# Side-chain changes in a minibinder against an alphaproteobacterial metallophosphoesterase

A phenylalanine on one of the target's helices lies within a hydrophobic patch flanked by arginines and a lysine. The target is a metallophosphoesterase from Alphaproteobacteria, possibly a single domain of it. The 74-residue starting binder covers the patch with its strands and extends acidic loops toward the basic flanks. All structures and effects on binding are computed, and none has been tested experimentally.

Target sequence: MTFIAHLTDLHFGAEDPAVVSALSAELRAEPPDLVAVSGDLTMRARRREFRAARAFLDGLGAPVLAVPGNHDITPFALIERFLDPYARWRQEIAPETEPAWCNGHVAVIGLNTARRFGEHMDWSRGRVTSKRLGGLGARMEALPPELVRIVVAHHPLVPPEGGPRVTLAGGARRALAAMTRHRVRLVLAGHLHRGYARLASAAIDAPLIVQGATSTSVRLRGEPNAYNRIRIGPDGTPVLTVRVWDGQGWTTRARPGEEPVGSEDTLRARELGVPGA

Starting binder: MIVIEFVLEDDDDDDDDDNLRQYVKLAIFPLPDGKILIILEIEDEDGNKKILVLLLDEDDDIIYAKIWTENPSN

A model of the two together, with the target as the first chain:
Amino acid sequence: MTFIAHLTDLHFGAEDPAVVSALSAELRAEPPDLVAVSGDLTMRARRREFRAARAFLDGLGAPVLAVPGNHDITPFALIERFLDPYARWRQEIAPETEPAWCNGHVAVIGLNTARRFGEHMDWSRGRVTSKRLGGLGARMEALPPELVRIVVAHHPLVPPEGGPRVTLAGGARRALAAMTRHRVRLVLAGHLHRGYARLASAAIDAPLIVQGATSTSVRLRGEPNAYNRIRIGPDGTPVLTVRVWDGQGWTTRARPGEEPVGSEDTLRARELGVPGA
Amino acid sequence: MIVIEFVLEDDDDDDDDDNLRQYVKLAIFPLPDGKILIILEIEDEDGNKKILVLLLDEDDDIIYAKIWTENPSN
Repeated sequence: MTFIAHLTDLHFGAEDPAVVSALSAELRAEPPDLVAVSGDLTMRARRREFRAARAFLDGLGAPVLAVPGNHDITPFALIERFLDPYARWRQEIAPETEPAWCNGHVAVIGLNTARRFGEHMDWSRGRVTSKRLGGLGARMEALPPELVRIVVAHHPLVPPEGGPRVTLAGGARRALAAMTRHRVRLVLAGHLHRGYARLASAAIDAPLIVQGATSTSVRLRGEPNAYNRIRIGPDGTPVLTVRVWDGQGWTTRARPGEEPVGSEDTLRARELGVPGA
Repeated sequence: MIVIEFVLEDDDDDDDDDNLRQYVKLAIFPLPDGKILIILEIEDEDGNKKILVLLLDEDDDIIYAKIWTENPSN
């Protein structure tokens, strides 16, 4: 049994301090094996924001795997951004933007979907480059075949089922095909500040894509702060529990069941009844 | 070719000691084989300019980079 806490879009600089404090207390009271953070640790990539995020993560007392989001690249120091967009990340958070964590049961690999620059002015859109996808493939090929394979990325690879169109990471289709070929079981992501889970496709080996709402930011997108509790059983079956902030504490949203989200009933219940109001 | 001019304001001195306002000119030239040439000019409030010429490959890796600094009296 492996327990992963999926946090995302922390946005230190725009965090709700009460939510941060309560989240820290909850995770210390029931420690996960890993805290996976799917990007946007900061609001504007300021060094003080990175340090605040680091202090929060250090206080959790569990191993942390984090990938950058678009807000983790400075929008202000443009020379730095263009020459070395991850300088602040390496200084304050971690030496790598595509870290890995393994125990004897699961492997969790970060995929960096952030961009220093795009041909349009919306530099918040992610991209999976051919180089990064090749690197992911090589790391997957090096893993023991029995490990449950999990990818953490910031930008969305699939839209909500039956929901509105959203901008996806460039290269999403190629990335999903590679992840399916490499038997990735879960993809943990953020960016949209919306929680949902769906299978990437109808393929038997398709990964379950888990999007999270912002865990700690005051910048809500129609959903309350949330984080995901993911338990991987001995047979590799993931069970997702969504914890939602109700204004005073964390509560469990109506359970989607113990199986990966992919049934029509489960997805409709999540779409209709994402509690947070 | 894309040419963009804008003003960038940073109200936090934690990252840079004195640059609260920057005037930015950015030129983006897509090239064959997915390469991109970027020319970035930043002018601070005192008129000091920095110019970055940057060539990126299709994977966003730097092929070439050079920076110059120009003072207002030039």

Each round makes changes to the template, the best design up to that point, and is compared with it.

## Round 1: E9L and D59E

E9L with D59E appears inconsequential for predicted binding, and the template stays. Binder loop position 9 only grazes target F76 with either side chain. In another loop, D59 rests against target K131 and hydrogen-bonds to its backbone. The longer E59 does the same and also reaches target S130, without evident advantage.

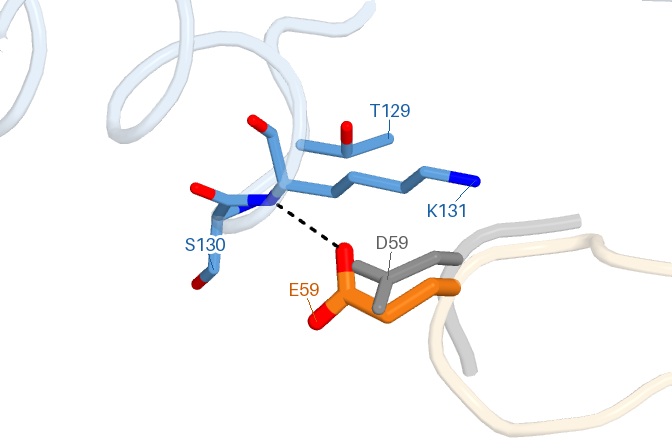
D59E beside target T129, S130 and K131, with the old side chain gray, the new one orange and target residues blue. These views use one predicted model apiece and draw its polar contacts as dashes; the description keeps to bonds found in a majority of the models.

## Round 2: D12Q, L26N, D59S and D61W

The modeled interaction between the target and the D12Q/L26N/D59S/D61W variant suffers severely, and the changes are dropped. The variant cannot be placed reliably on the target. In the template, D12 forms salt bridges with target R46 and R48, D59 and D61 engage target K131, and strand residue L26 lies against target W123. Stripping acids from a basic site while making a hydrophobic contact polar plausibly explains the loss, but no single change can be blamed.

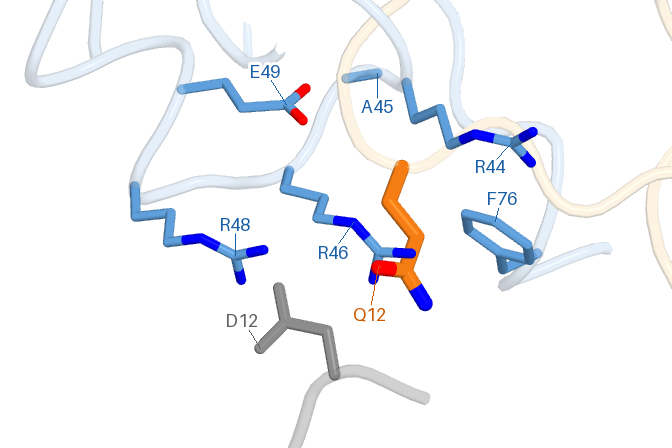
D12Q, overlaid on the template's position, near target R44, R46, R48 and F76.

## Round 3: D12E and D61E

With D12E and D61E, predicted binding goes up, and this variant becomes the template. Both loop changes keep the charge and add a methylene group. E12 retains the salt bridge to target R48 and trades the one to R46 for a backbone hydrogen bond. E61 keeps its salt bridge to target K131 and now also lies along that residue. Binder L52 additionally meets target F82, the helical phenylalanine. Greater reach may help, though the two contributions are not separated.

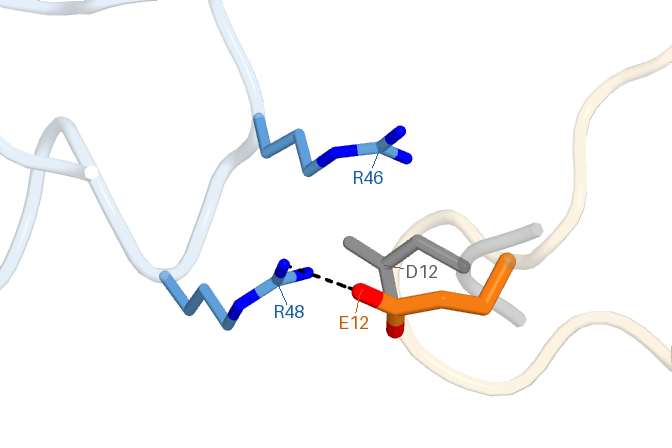
D12E with target R46 and R48.

## Round 4: F6K, E12R, Q22W and L54E

The F6K/E12R/Q22W/L54E variant is predicted to bind far less strongly than the template and is set aside. No dependable complex emerges. Strand residues F6 and L54 previously contacted target M121 and F82, respectively, so their replacements would put charges against nonpolar groups. E12R turns the partner of target R48 into a like charge, while Q22W adds bulk where the binder only skimmed target F76. Any of these could contribute.

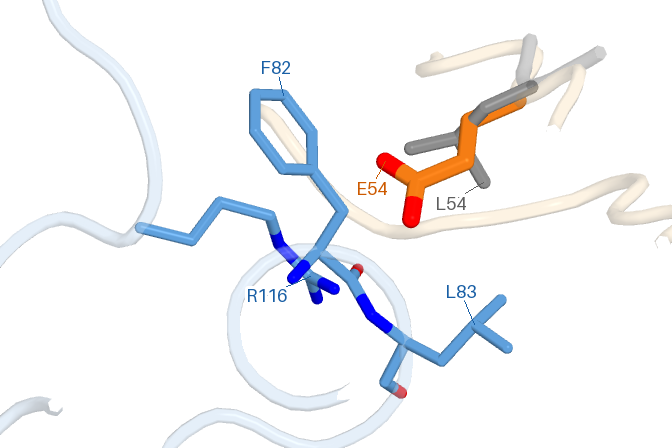
L54E, overlaid on the template's position, near target F82, L83 and R116.

## Round 5: V24A

V24A appears detrimental to predicted binding and is not kept. On the second strand, valine sits against target L78, which alanine scarcely reaches. Binder L8 and D10 also lose contact with target F76, and D10 loses its salt bridge to target R46. The valine therefore seems to fill space that helps seat the neighboring strand and loop.

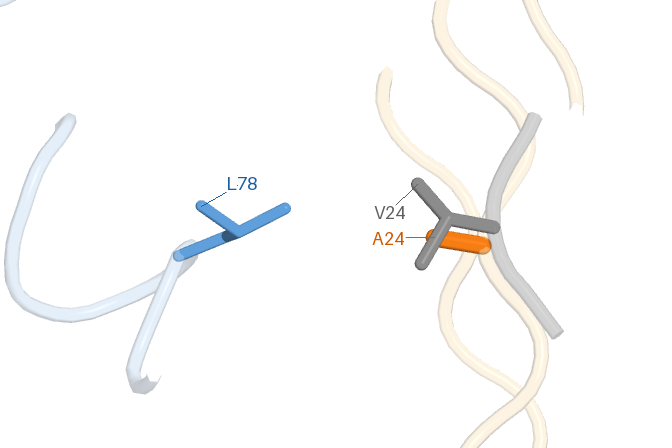
V24A with target L78.

## Round 6: D60E

The modeled interaction with the D60E variant benefits, making it the new template. In this loop, D60 offered a backbone hydrogen bond to target R116. E60 preserves it, adds salt bridges to target R115 and R127, and contacts F117. The longer side chain probably brings the carboxylate within reach of both arginines. The gain comes despite losses elsewhere, including the salt bridge from binder E12 to target R48.

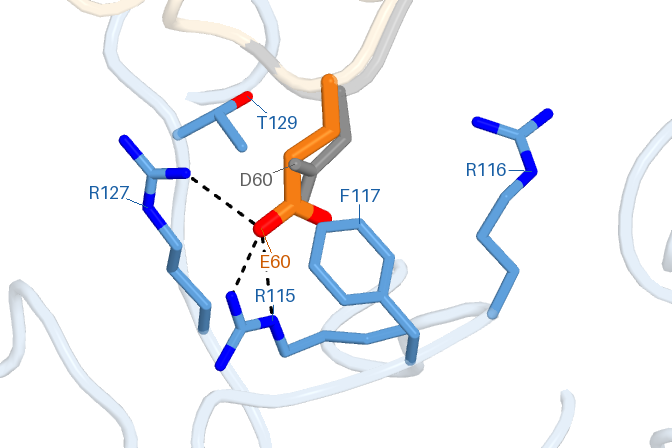
D60E among target R115, R116, F117 and R127.

## Round 7: F6L and I36F

With F6L and I36F, predicted binding stays put, as does the template. On the first strand, F6 contacted target L78, whereas leucine finds no consistent partner. On the third, phenylalanine meets target F117 just as isoleucine did. Both positions may tolerate other hydrophobic residues, or a loss and a gain may cancel.

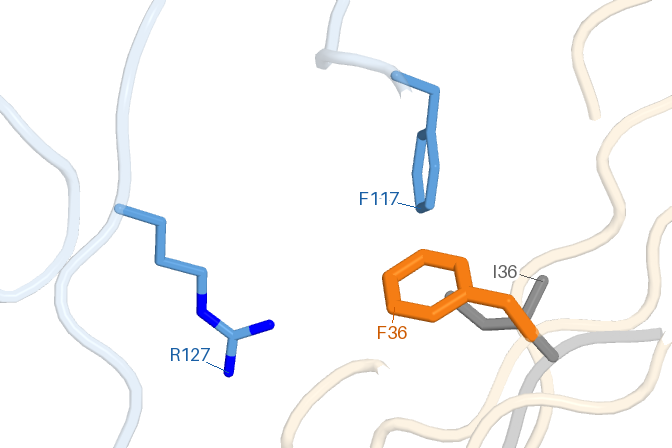
I36F with target F117 and R127.

## Round 8: L8A, E9P, D13E and E61Y

The L8A/E9P/D13E/E61Y variant is expected to bind less strongly than the template and is discarded. Shortening strand residue L8 removes its contacts with target F76 and L78, although P9 now rests on F76. The salt bridge from binder position 13 moves from target R46 to R48. Y61 still lies against target K131 but cannot pair with its charge. Binder D10 also loses its contacts, while E12 gains some. Lost hydrophobic coverage and charge pairing may share responsibility.

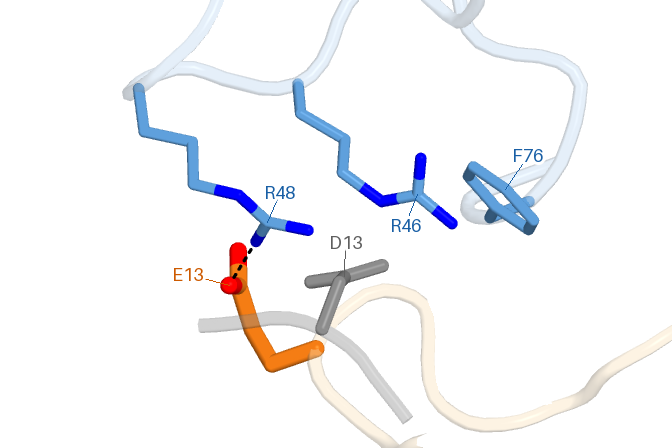
D13E near target R46, R48 and F76.

## Round 9: D14E

D14E appears to make no difference to predicted binding and is not adopted. Either acid at this loop position only brushes target R48, so the extra length finds no new partner.

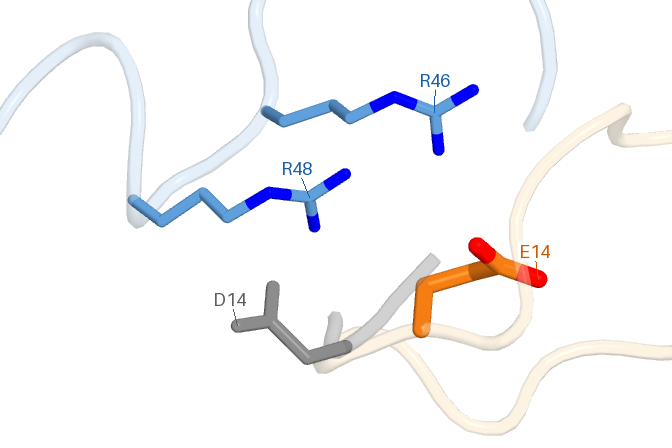
D14E near target R46 and R48.

## Round 10: D15E

The modeled interaction with the D15E variant is essentially unaffected, and the template stands. Loop residue D15 hydrogen-bonds to the backbone of target R47 and forms a salt bridge with R88. E15 pairs with target R51 instead. With several arginines nearby, one partner seems able to replace another.

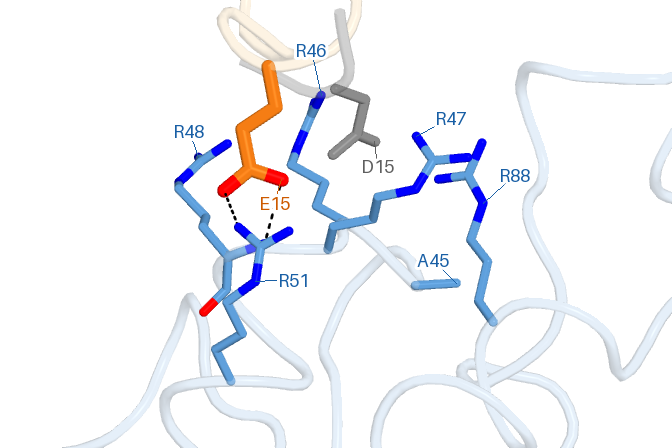
D15E among target R47, R51 and R88.

## Round 11: D11Q, D14E, I38E and E60Y

With D11Q, D14E, I38E and E60Y, predicted binding drops sharply, and the variant is rejected. Its placement on the target is uncertain. D11 had no persistent contact, and D14E was neutral alone, so suspicion falls on the other changes. I38E puts a carboxylate on the strand facing target F82 and F117, and E60Y removes the charge that paired with target R115 and R127.

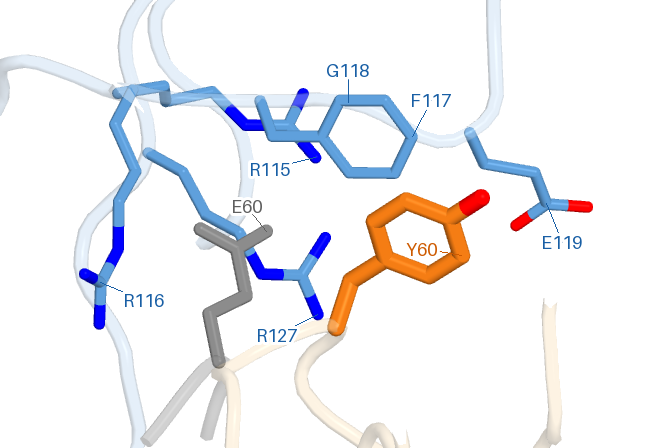
E60Y near target R115, R116, F117 and R127.

## Round 12: D15H and E60Q

The D15H/E60Q variant is computed to bind much less strongly than the template and is not carried forward. H15 gives up the aspartate's contacts with target R47 and R88. Q60, nearly the same shape as glutamate, keeps the contacts with target R116 and F117 but loses the salt bridges to R115 and R127. This suggests that shape cannot replace charge at position 60, although D15H may account for some of the decline.

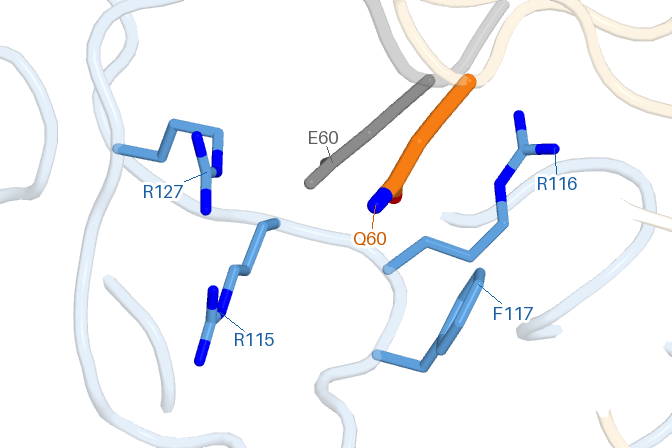
E60Q with target R115, R116, F117 and R127.

## Round 13: D59L

D59L appears highly detrimental to predicted binding, so the aspartate remains. D59 lies against target T129 and K131 and hydrogen-bonds to the backbone of S130 and K131. Leucine cannot accept hydrogen bonds through its side chain and makes no lasting contact. Binder E58 also loses its hydrogen bond to target R127, and E60 its contacts with target R115 and F117. Since glutamate was tolerated in round 1, a carboxylate here probably anchors the whole loop.

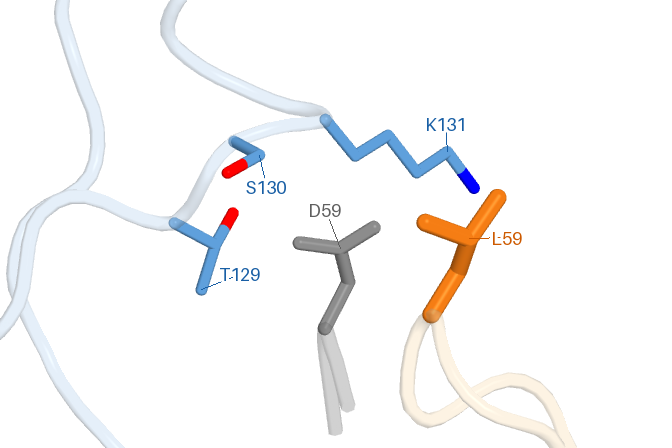
D59L beside target T129, S130 and K131.

## Round 14: I2E, I4Y, D13P and L56Y

The modeled interaction with the I2E/I4Y/D13P/L56Y variant benefits, and all four changes enter the template. On the first strand, I2 hardly reached target E119, whereas E2 hydrogen-bonds to the backbone of target H120. Y4 keeps the isoleucine's contact with target M121. P13 exchanges a salt bridge with target R46 for a backbone hydrogen bond to R48, and binder E12 regains its salt bridge to R48.

On the fourth strand, Y56 retains the leucine's contacts with target R116 and F117, and also contacts F82 and hydrogen-bonds to its backbone. A ring bearing a hydroxyl plausibly suits this border between nonpolar and polar surface, but the credit belongs to the set.

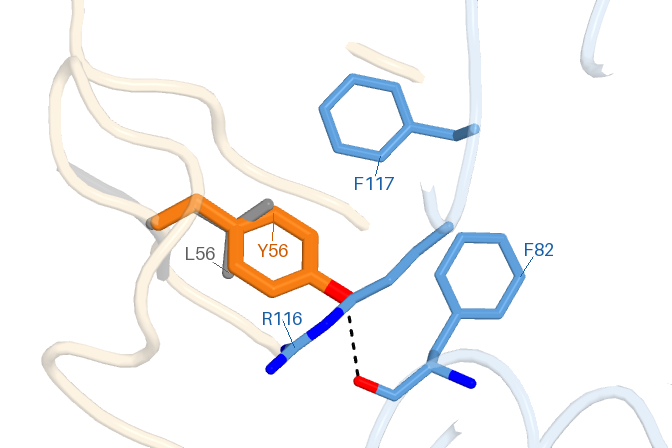
L56Y with target F82, R116 and F117.

## Round 15: L40Y and E58R

With L40Y and E58R, predicted binding falls steeply, and neither change is retained. L40, on the third strand, fits against target L78, I79 and F82. Y40 keeps F82 but otherwise meets target M121 and W123. The binder shifts, and its E2 and Q22 lose their hydrogen bonds to the target. R58 preserves the backbone hydrogen bond to target R127 but brings positive charge near it. Excess bulk, repulsion or both could be responsible.

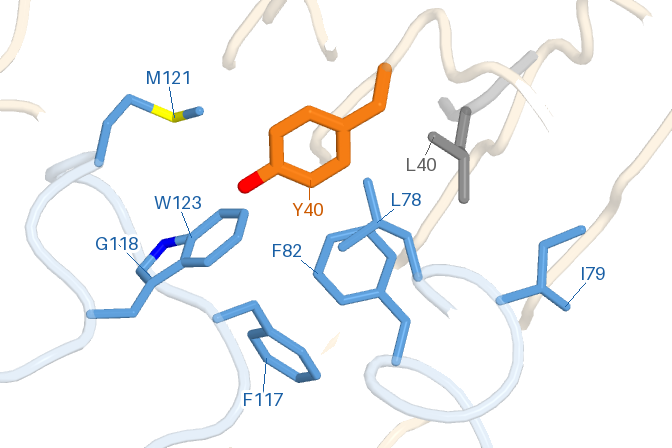
L40Y among target L78, I79, F82, M121 and W123.

## Round 16: E12P and I62V

The E12P/I62V variant is predicted to bind less strongly than the template and is left behind. Proline has neither a charge nor a backbone amide hydrogen. It keeps a backbone hydrogen bond to target R48 but loses the salt bridge to R48 and the hydrogen bond to R46. Loop residue I62 rested on target L83 and R116, whereas the smaller valine only skirts F82 and R116. New contacts from binder D15 and D16 apparently do not compensate.

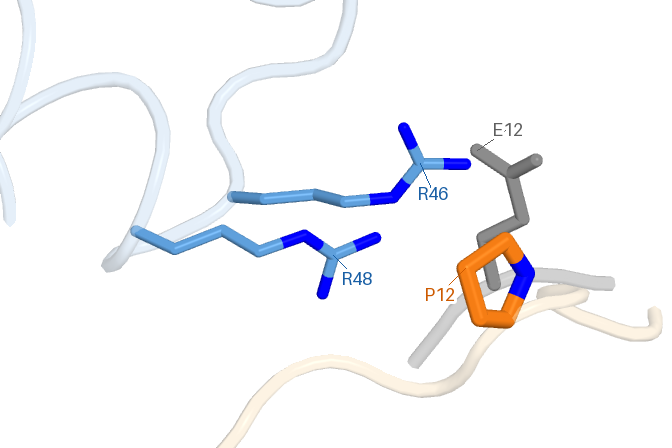
E12P with target R46 and R48.

## Round 17: E58P

E58P appears strongly detrimental to predicted binding and is not adopted. Proline still touches target R127, but the backbone hydrogen bond is gone. Binder E2 and Y56 also lose their hydrogen bonds, and L40 loses target I79, despite new contacts elsewhere. Proline may distort the loop. The lost negative charge may matter too, since the round 15 variant also lacked it and fared poorly with this hydrogen bond intact.

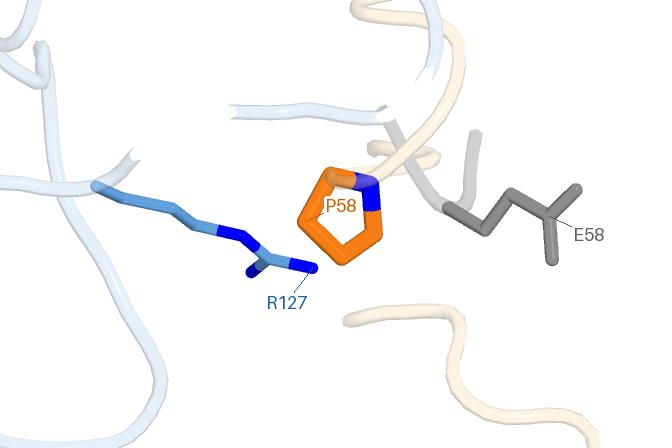
E58P with target R127.

## The resulting design

The best design is the round 14 variant, which carries I2E, I4Y, D12E, D13P, L56Y, D60E and D61E. It is predicted to bind far better than the starting binder, and its interface is modeled with confidence.

Final binder: MEVYEFVLEDDEPDDDDDNLRQYVKLAIFPLPDGKILIILEIEDEDGNKKILVLLYDEDEEIIYAKIWTENPSN

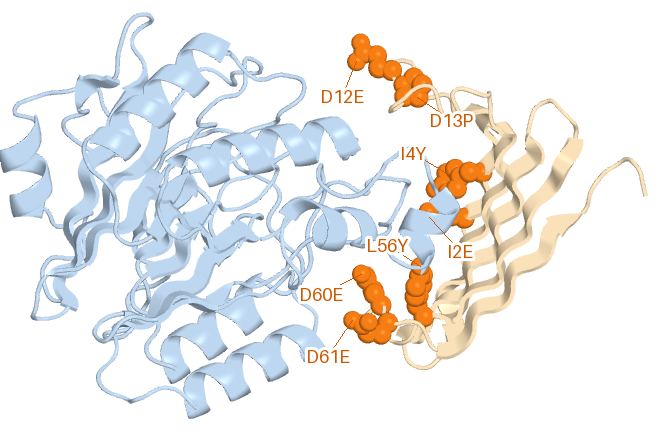
The final complex, with the target pale blue, the binder pale orange and side chains that differ from the start shown as orange spheres.

## What the target asks of a binder

The predictions favor a hydrophobic sheet over target F76, L78, I79, F82 and L83, supplied chiefly by binder L8, V24, I38, L40 and L54, with I62 alongside. Trimming V24 is unfavorable by itself, and variants that shrink, enlarge or charge the others also fare worse, though always with accompanying changes. Positions 6 and 36 appear more forgiving of hydrophobic swaps. At the edges, the favored combination includes E2, Y4, P13 and Y56.

The basic flanks favor well-placed acids. The clearest evidence is for a carboxylate at binder position 59, against the backbone of target S130 and K131, and glutamate at 60, reaching target R115 and R127. Glutamates at binder positions 12, 58 and 61 are also preferred, while extra length at 14 or 15 brings no predicted gain. The models argue against neutralizing or reversing these charges, placing proline at 58, and putting charged residues over the hydrophobic patch.